# Fitting a minibinder to a DeoR/GlpR regulator

A tryptophan, the only one in the binding site, sits on a beta strand of this target, a DeoR/GlpR family DNA-binding transcription regulator from Gammaproteobacteria. An 83-residue minibinder was modelled against the surface around it. All structures and binding effects described here came from computation, and none is an experimental finding.

Target sequence: TVMAVASFLQGPLTVITTSLDIAHTFSAREDIELILLGGKWDQKQRLFAGGATLSLLSRYRADIAILGACALHSSLGLSAGTEADAEVKRAMLAASQTHWIVADHLKVNRCEPYLVCGLDEIHLLY

Starting binder: SDDDELEEAEARLIALMERLAGRPPSSEEVLALLLRMASVYIRKKRGGGSSERPTVIVQEPLDGKMTFTEENKERMRDILRRN

In silico complex, binder last:
Amino acid sequence: TVMAVASFLQGPLTVITTSLDIAHTFSAREDIELILLGGKWDQKQRLFAGGATLSLLSRYRADIAILGACALHSSLGLSAGTEADAEVKRAMLAASQTHWIVADHLKVNRCEPYLVCGLDEIHLLY
Amino acid sequence: SDDDELEEAEARLIALMERLAGRPPSSEEVLALLLRMASVYIRKKRGGGSSERPTVIVQEPLDGKMTFTEENKERMRDILRRN
């Protein structure tokens, strides 16, 4: 899978993430500038989060943010099950010009307690 | 327009997915396709003259299974239109 990803994806590209697994996927690529935003490690989600992570996010600008959906609702928009997850996602949207959301059909028509953004802020949905 | 360009990029992505596999792509393959599409979109929007690297924030769990089907895409578009 690492070989297939390397063959298909072509740089140059800067990738910013808080996910250890995403960083690992691209860690050996010379044509990808990898920026892993650290902070407090969340073992369950395998990502960094918290105030330090949010502070680092505020220092970057990106062309596009690609986010996975926890819950997507036709009138309420994108939401998350924890405030920590919602805060990081809101910061990622704030740092970017274009917002692409990835959701399978099992995540549609769901609403979680913490709003991330309205539908008007989603520019591409997969 | 921007919408037409995204539809063209999406069509190329789907064609690449079909060419690469007779099976649904894995989560890592989907991520790679999305990043390539993003890179193409960014360069096209800039007009091709910029030397700046496209920059993408990604927060998607690789352990999660994602399936891009035409049915799923149509459901998502339908929800967004009927908002």

The binder's second helix lay across that tryptophan, Trp100, and reached the target's Phe8 and Phe26. Its second strand ran between two target strands, making backbone hydrogen bonds to Thr14 and Ile16 on one side and Asp63, Ile64 and Ile66 on the other. A script made each candidate by substituting residues in the template, meaning the best design so far.

## The helices and the central strand

The first candidate changed leucine 13 to phenylalanine, serine 39 to arginine and leucine 62 to isoleucine, a combination predicted to be neutral. Arg39 hydrogen-bonded to the backbone of the target's Gln10, Gly11 and Pro12, where serine had only grazed nearby Leu13. Binder position 13 lost the target's Tyr126, and position 62 traded Asp21 for Val102. Gains and losses may have cancelled, and the template stayed.

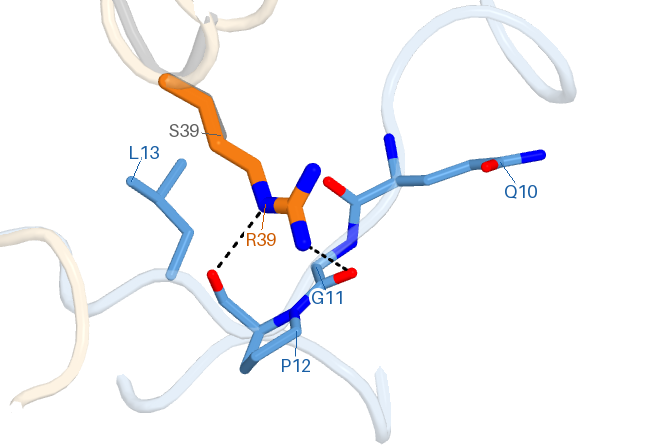
Serine 39 to arginine beside target residues Gln10 to Leu13, with the old side chain gray, the new one orange and the target's residues blue. Each close-up shows one of several predicted models, with close polar atoms joined by dashes; the text counts only contacts that most of the models share.

Changing alanine 38 to arginine, phenylalanine 68 to leucine and methionine 76 to tryptophan made predicted binding much weaker. The original residues had rested against the target's Trp100, Tyr126, and Val108 with Leu125, respectively. This candidate could not be placed reliably. Crowding at 38 or 76 is plausible, but no single substitution could be blamed.

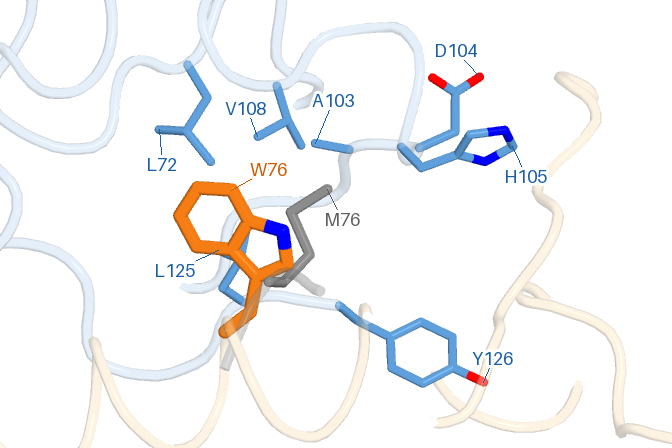
Methionine 76 to tryptophan, with the target's Val108, Leu125 and Tyr126.

Threonine 55 to lysine, in the central strand, was predicted to be harmless but offered no gain. Lysine lost contact with the target's Ile16 while keeping the hydrogen bonds to Asp63 and Ile64. Those bonds used the binder's backbone, which probably explains the tolerance.

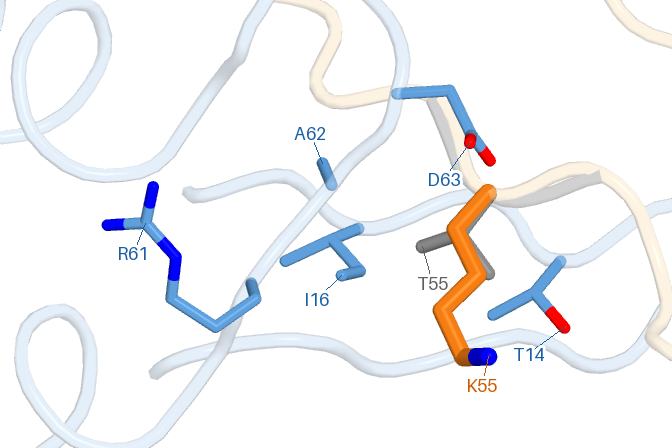
Threonine 55 to lysine among the target's Thr14, Ile16, Ala62 and Asp63.

## The loop after the strand

The next candidate changed proline 25 to leucine, proline 61 to leucine and leucine 62 to proline. It was predicted to boost binding greatly and became the template. Leu61 reached the target's Ile22, and position 62 left charged Asp21 for Val102, a more natural partner for a nonpolar side chain. Position 25 made no lasting contact either way. Elsewhere, the binder's Glu29 and Ala32 met the target's Phe8, and Gln59 hydrogen-bonded to its Asp85. Moving a rigid proline may have reshaped the loop, though no substitution was tested alone.

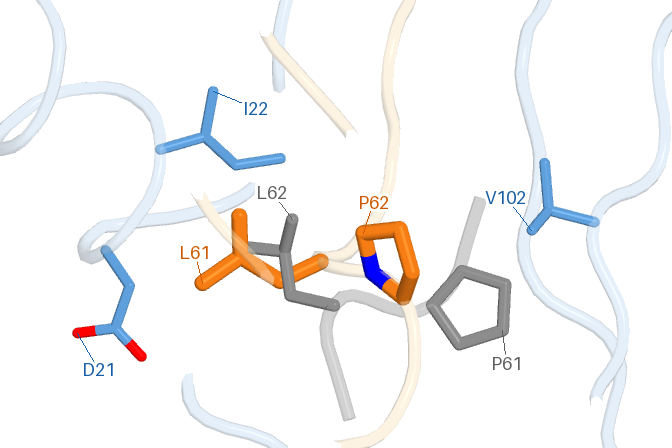
Leucine 62 to proline and proline 61 to leucine near the target's Asp21, Ile22 and Val102, with the old binder laid onto the new pose.

Glutamate 29 to aspartate, proline 54 to glutamate and glutamate 60 to glutamine together left predicted binding about the same. The shorter Asp29 slipped off the target's Phe8, while position 54 kept its backbone bond to Thr14. Position 60 exchanged a salt bridge with the target's Lys89 for a hydrogen bond to Asp21 and contact with Leu47. None was retained.

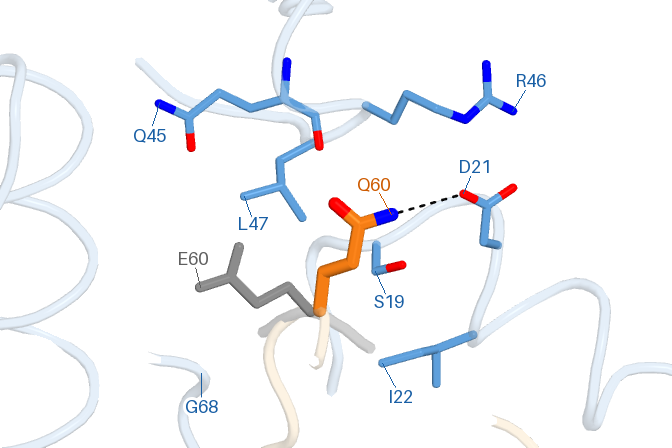
Glutamate 60 to glutamine, with the target's Asp21, Leu47 and Gly68.

## The nonpolar surface beneath strand and helix

Valine 56 to glutamate was predicted to be highly deleterious. Valine had paired its backbone with the target's Thr14 and Ile16 while its side chain nestled against Ile64 and Ile66. No dependable complex emerged with glutamate, probably because burying a charge among isoleucines is costly.

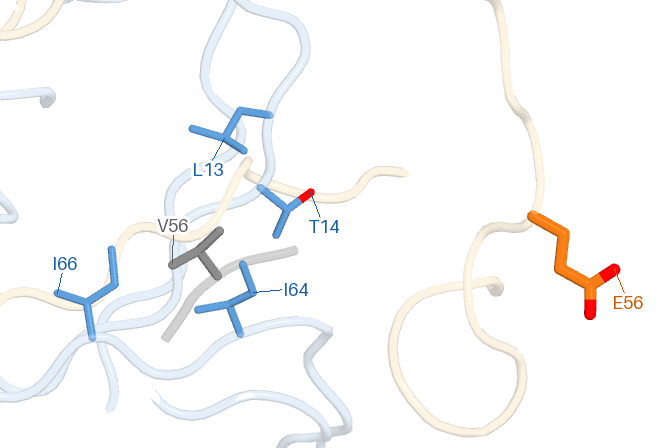
Valine 56 to glutamate, laid onto the earlier pose beside the target's Leu13, Thr14, Ile64 and Ile66.

Predicted binding was also far weaker after changing alanine 38 to tyrosine. The ring still touched the target's Trp100, but the binder shifted, and its Leu16, Leu20 and Glu29 all left the target's Phe8. Alanine's small methyl group apparently let the helix sit close in a way that a bulky ring could not.

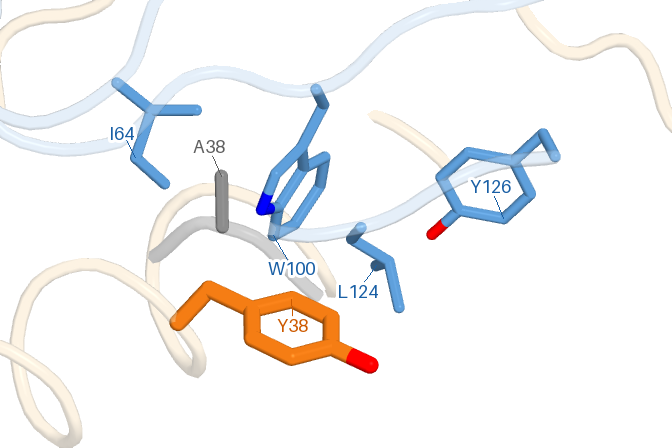
Alanine 38 to tyrosine, with the target's Ile64, Trp100, Leu124 and Tyr126.

Leucine 20 to isoleucine, tyrosine 41 to histidine and isoleucine 79 to asparagine were jointly predicted to be neutral. Position 20 lost the target's Phe8, and position 79 largely withdrew from Trp100 and Leu125, but His41 kept an aromatic ring against Ile64 and Trp100. New contacts from the binder's Val30 and Leu34 to the target's Tyr126 may have compensated. The template was unchanged.

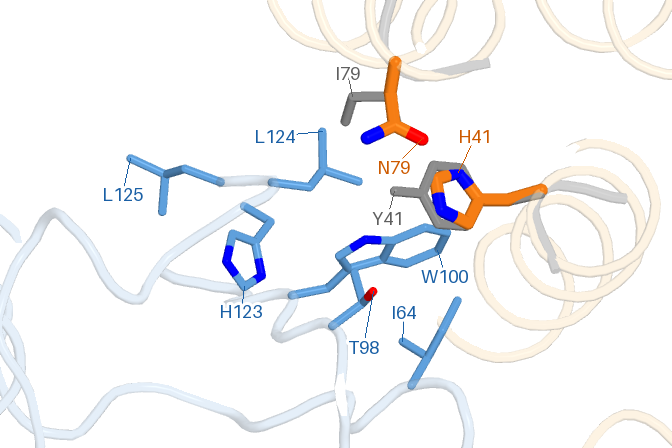
Tyrosine 41 to histidine and isoleucine 79 to asparagine around the target's Ile64, Trp100 and Leu125.

Valine 56 to serine was predicted to diminish binding sharply. As with glutamate, the binder found no convincing placement. Serine is uncharged, so charge alone could not explain both results. The likelier common cause was the loss of a branched, nonpolar, strand-favoring side chain against the target's Ile64 and Ile66.

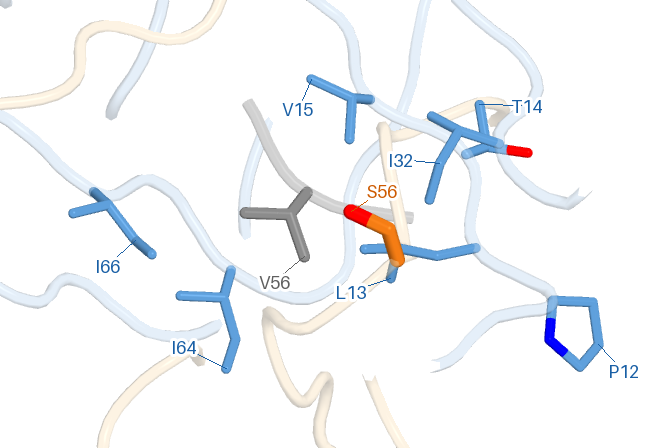
Valine 56 to serine, laid onto the earlier pose near the target's Val15, Ile64 and Ile66.

## Along the second helix

A candidate changing alanine 32 to asparagine, tyrosine 41 to arginine and proline 62 to serine had much weaker predicted binding. Asn32 and Ser62 left the target's Phe8 and Val102 to hydrogen-bond with its Arg29 and Lys107. Arg41 kept Trp100 but lost Ile64 and Thr98, and the binder shifted. The new polar contacts seemed a poor exchange for nonpolar packing, though each substitution's share was unclear.

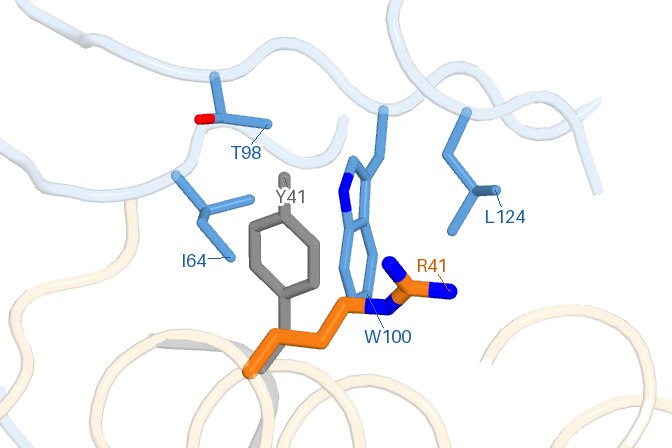
Tyrosine 41 to arginine, with the target's Ile64, Thr98 and Trp100.

Glutamate 28 to aspartate, glutamate 29 to phenylalanine and isoleucine 42 to proline were predicted to be harmful as a set. Position 28 remained marginal, Phe29 did not preserve the contact with the target's Phe8, and Pro42 lost Asp63 and Ile64. Proline lacks the backbone hydrogen that helices rely on, so local distortion may have contributed.

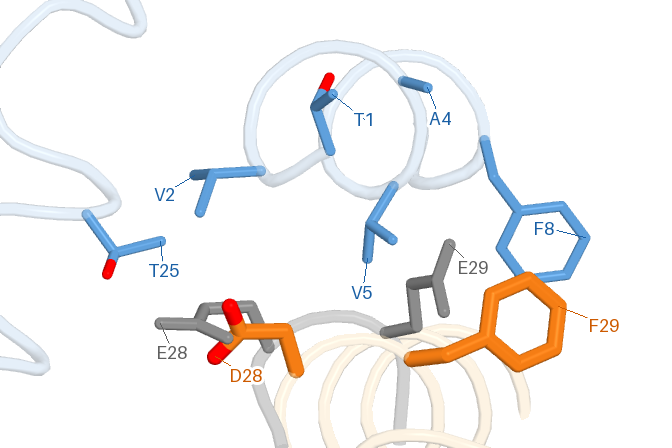
Glutamate 29 to phenylalanine and glutamate 28 to aspartate near the target's Val2, Val5, Phe8 and Thr25.

With leucine 35 to glycine, predicted binding became far weaker. Leucine had filled a greasy patch formed by the target's Leu9, Leu13, Val15 and Phe26. Glycine only skimmed the surface, and the binder moved, shedding contacts with Phe8. Both the missing side chain and glycine's poor fit to helices probably mattered.

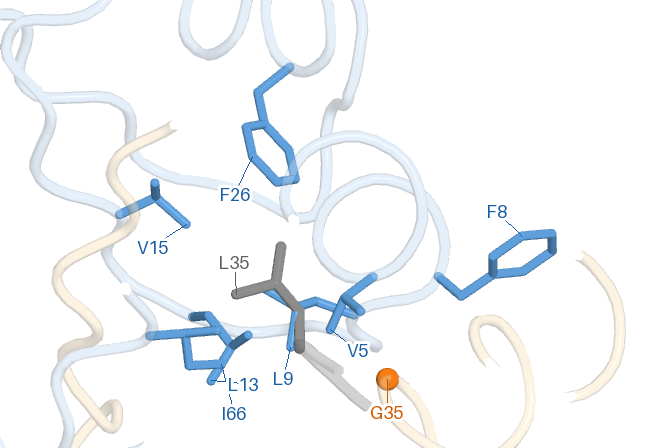
Leucine 35 to glycine, with the target's Leu9, Leu13, Val15 and Phe26.

Serine 39 to asparagine was predicted to be beneficial and joined the template. Serine had held no stable contact, whereas asparagine hydrogen-bonded to the backbone of the target's Gln10, Gly11 and Pro12 and leaned on Leu13. An amide can donate and accept hydrogen bonds, which suits exposed loop backbone. Arginine had reached the same loop without a net gain, perhaps because of its flexibility or the substitutions accompanying it.

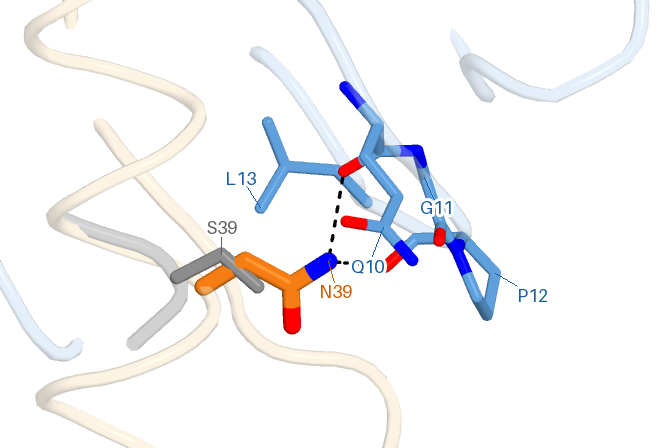
Serine 39 to asparagine beside the target's Gln10, Gly11, Pro12 and Leu13.

## The strands and their flanking loops

Threonine 55 to lysine was tried on this new template and was again predicted to be neutral. The backbone bonds to the target's Asp63 and Ile64 survived, while the Ile16 contact disappeared. The binder's Asn39 also came off the target's Leu13, suggesting that this contact was dispensable. Threonine stayed.

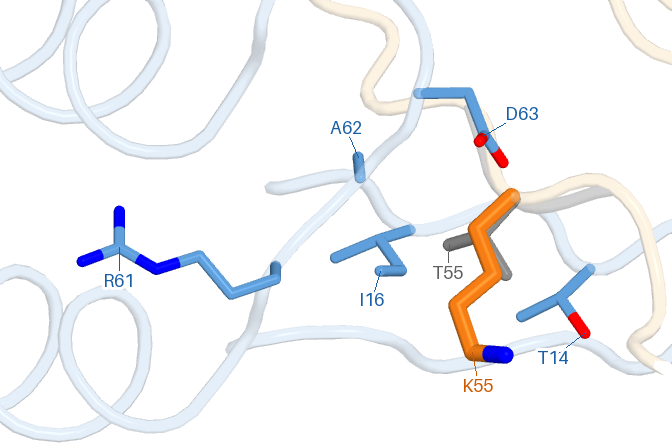
Threonine 55 to lysine, with the target's Thr14, Ile16, Arg61, Ala62 and Asp63.

Changing arginine 53 to glutamine made little difference to predicted binding. Both residues lay against the target's Pro12, and glutamine replaced hydrogen bonds to the backbone of Leu13 and Asp31 with one to Thr14. The positive charge appeared unnecessary, although the template kept it.

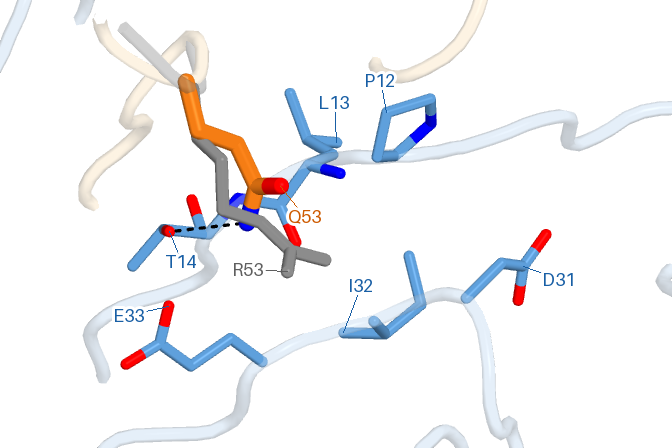
Arginine 53 to glutamine near the target's Pro12, Leu13, Thr14 and Asp31.

Methionine 66 to lysine, in the third strand, was predicted to be very harmful. Methionine had spanned the target's Val102, Asp104 and Tyr126, but lysine retained only Asp104. Despite that acidic neighbor, the position seemed to depend on nonpolar packing against the valine and the aromatic ring.

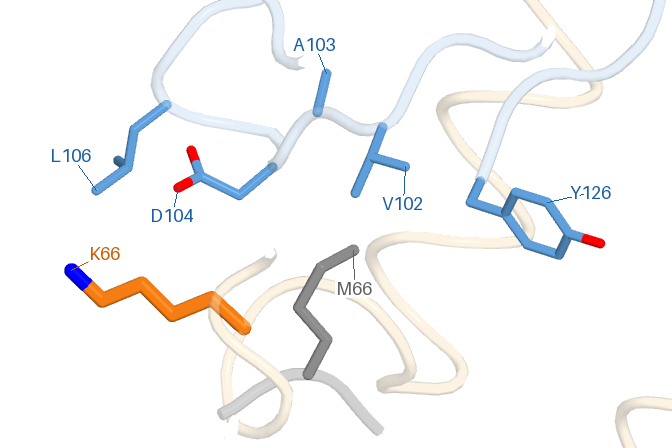
Methionine 66 to lysine, with the target's Val102, Asp104 and Tyr126.

Leucine 61 to valine was predicted to be harmless, without earning a place in the template. Leu61 had once touched the target's Ile22, but by now it had no persistent partner, and neither did valine. Shortening it presumably removed little of value.

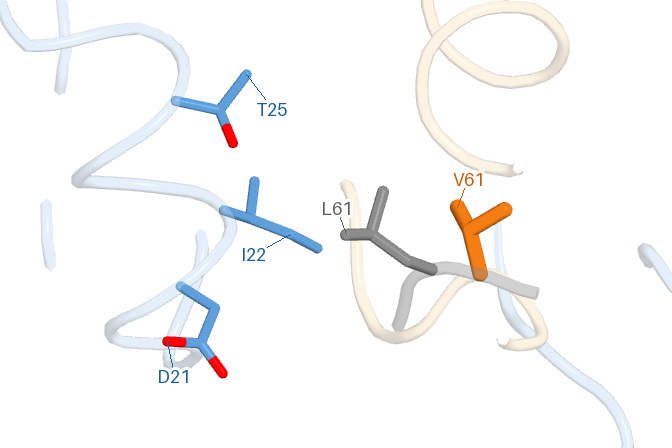
Leucine 61 to valine near the target's Asp21, Ile22 and Thr25.

Threonine 55 to lysine, valine 58 to alanine and methionine 76 to leucine were together predicted to diminish binding greatly. The binder adopted a different pose, with positions 55 and 58 detached from the target strands and position 76 moved from the target's Leu124 and Tyr126 to Leu119. Since Lys55 alone had been tolerated, suspicion fell on the other substitutions or the combination. Alanine would offer less than valine to the target's Ile22 and favors strands less.

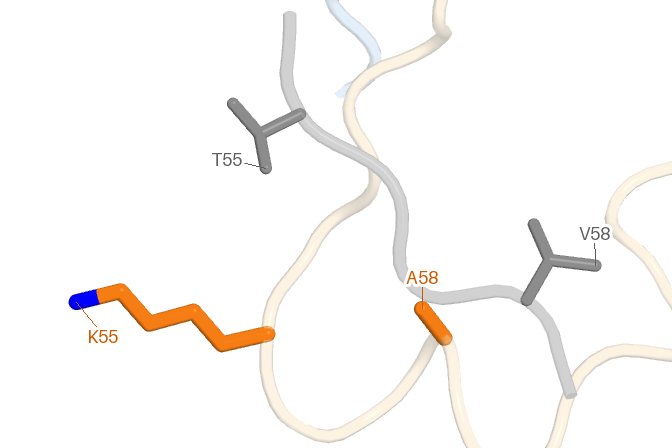
Threonine 55 to lysine and valine 58 to alanine, with the old binder laid onto the new pose and no target residue close enough to draw.

## The whole interface

The best design carried proline 25 to leucine, serine 39 to asparagine, proline 61 to leucine and leucine 62 to proline. Its predicted binding was much stronger than the starting binder's, and its interface was modelled with confidence.

Final binder: SDDDELEEAEARLIALMERLAGRPLSSEEVLALLLRMANVYIRKKRGGGSSERPTVIVQELPDGKMTFTEENKERMRDILRRN

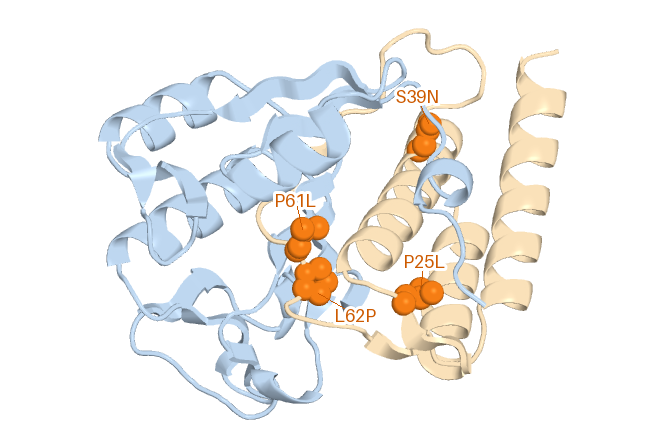
The final complex, with the target pale blue, the binder pale orange and the side chains that differ from the start as orange spheres.

The predictions favored a binder whose residues 54 to 59 paired with target strands on both sides, with nonpolar Val56 against the target's Ile64 and Ile66. On the second helix, they favored a large aliphatic residue at 35 for the patch around the target's Phe26, a small one at 38 facing Trp100, and asparagine at 39 for the loop backbone. Methionine suited position 66, beside the target's Val102 and Tyr126. Proline at 62 and an aromatic ring at 41 also looked suitable, though that evidence came only from combined substitutions.

Binder positions 53, 55 and 61 tolerated the single replacements tried. The predictions argued against polar residues at 56, glycine at 35, bulk at 38 and lysine at 66. Added hydrogen bonds looked most useful when the surrounding nonpolar packing stayed in place.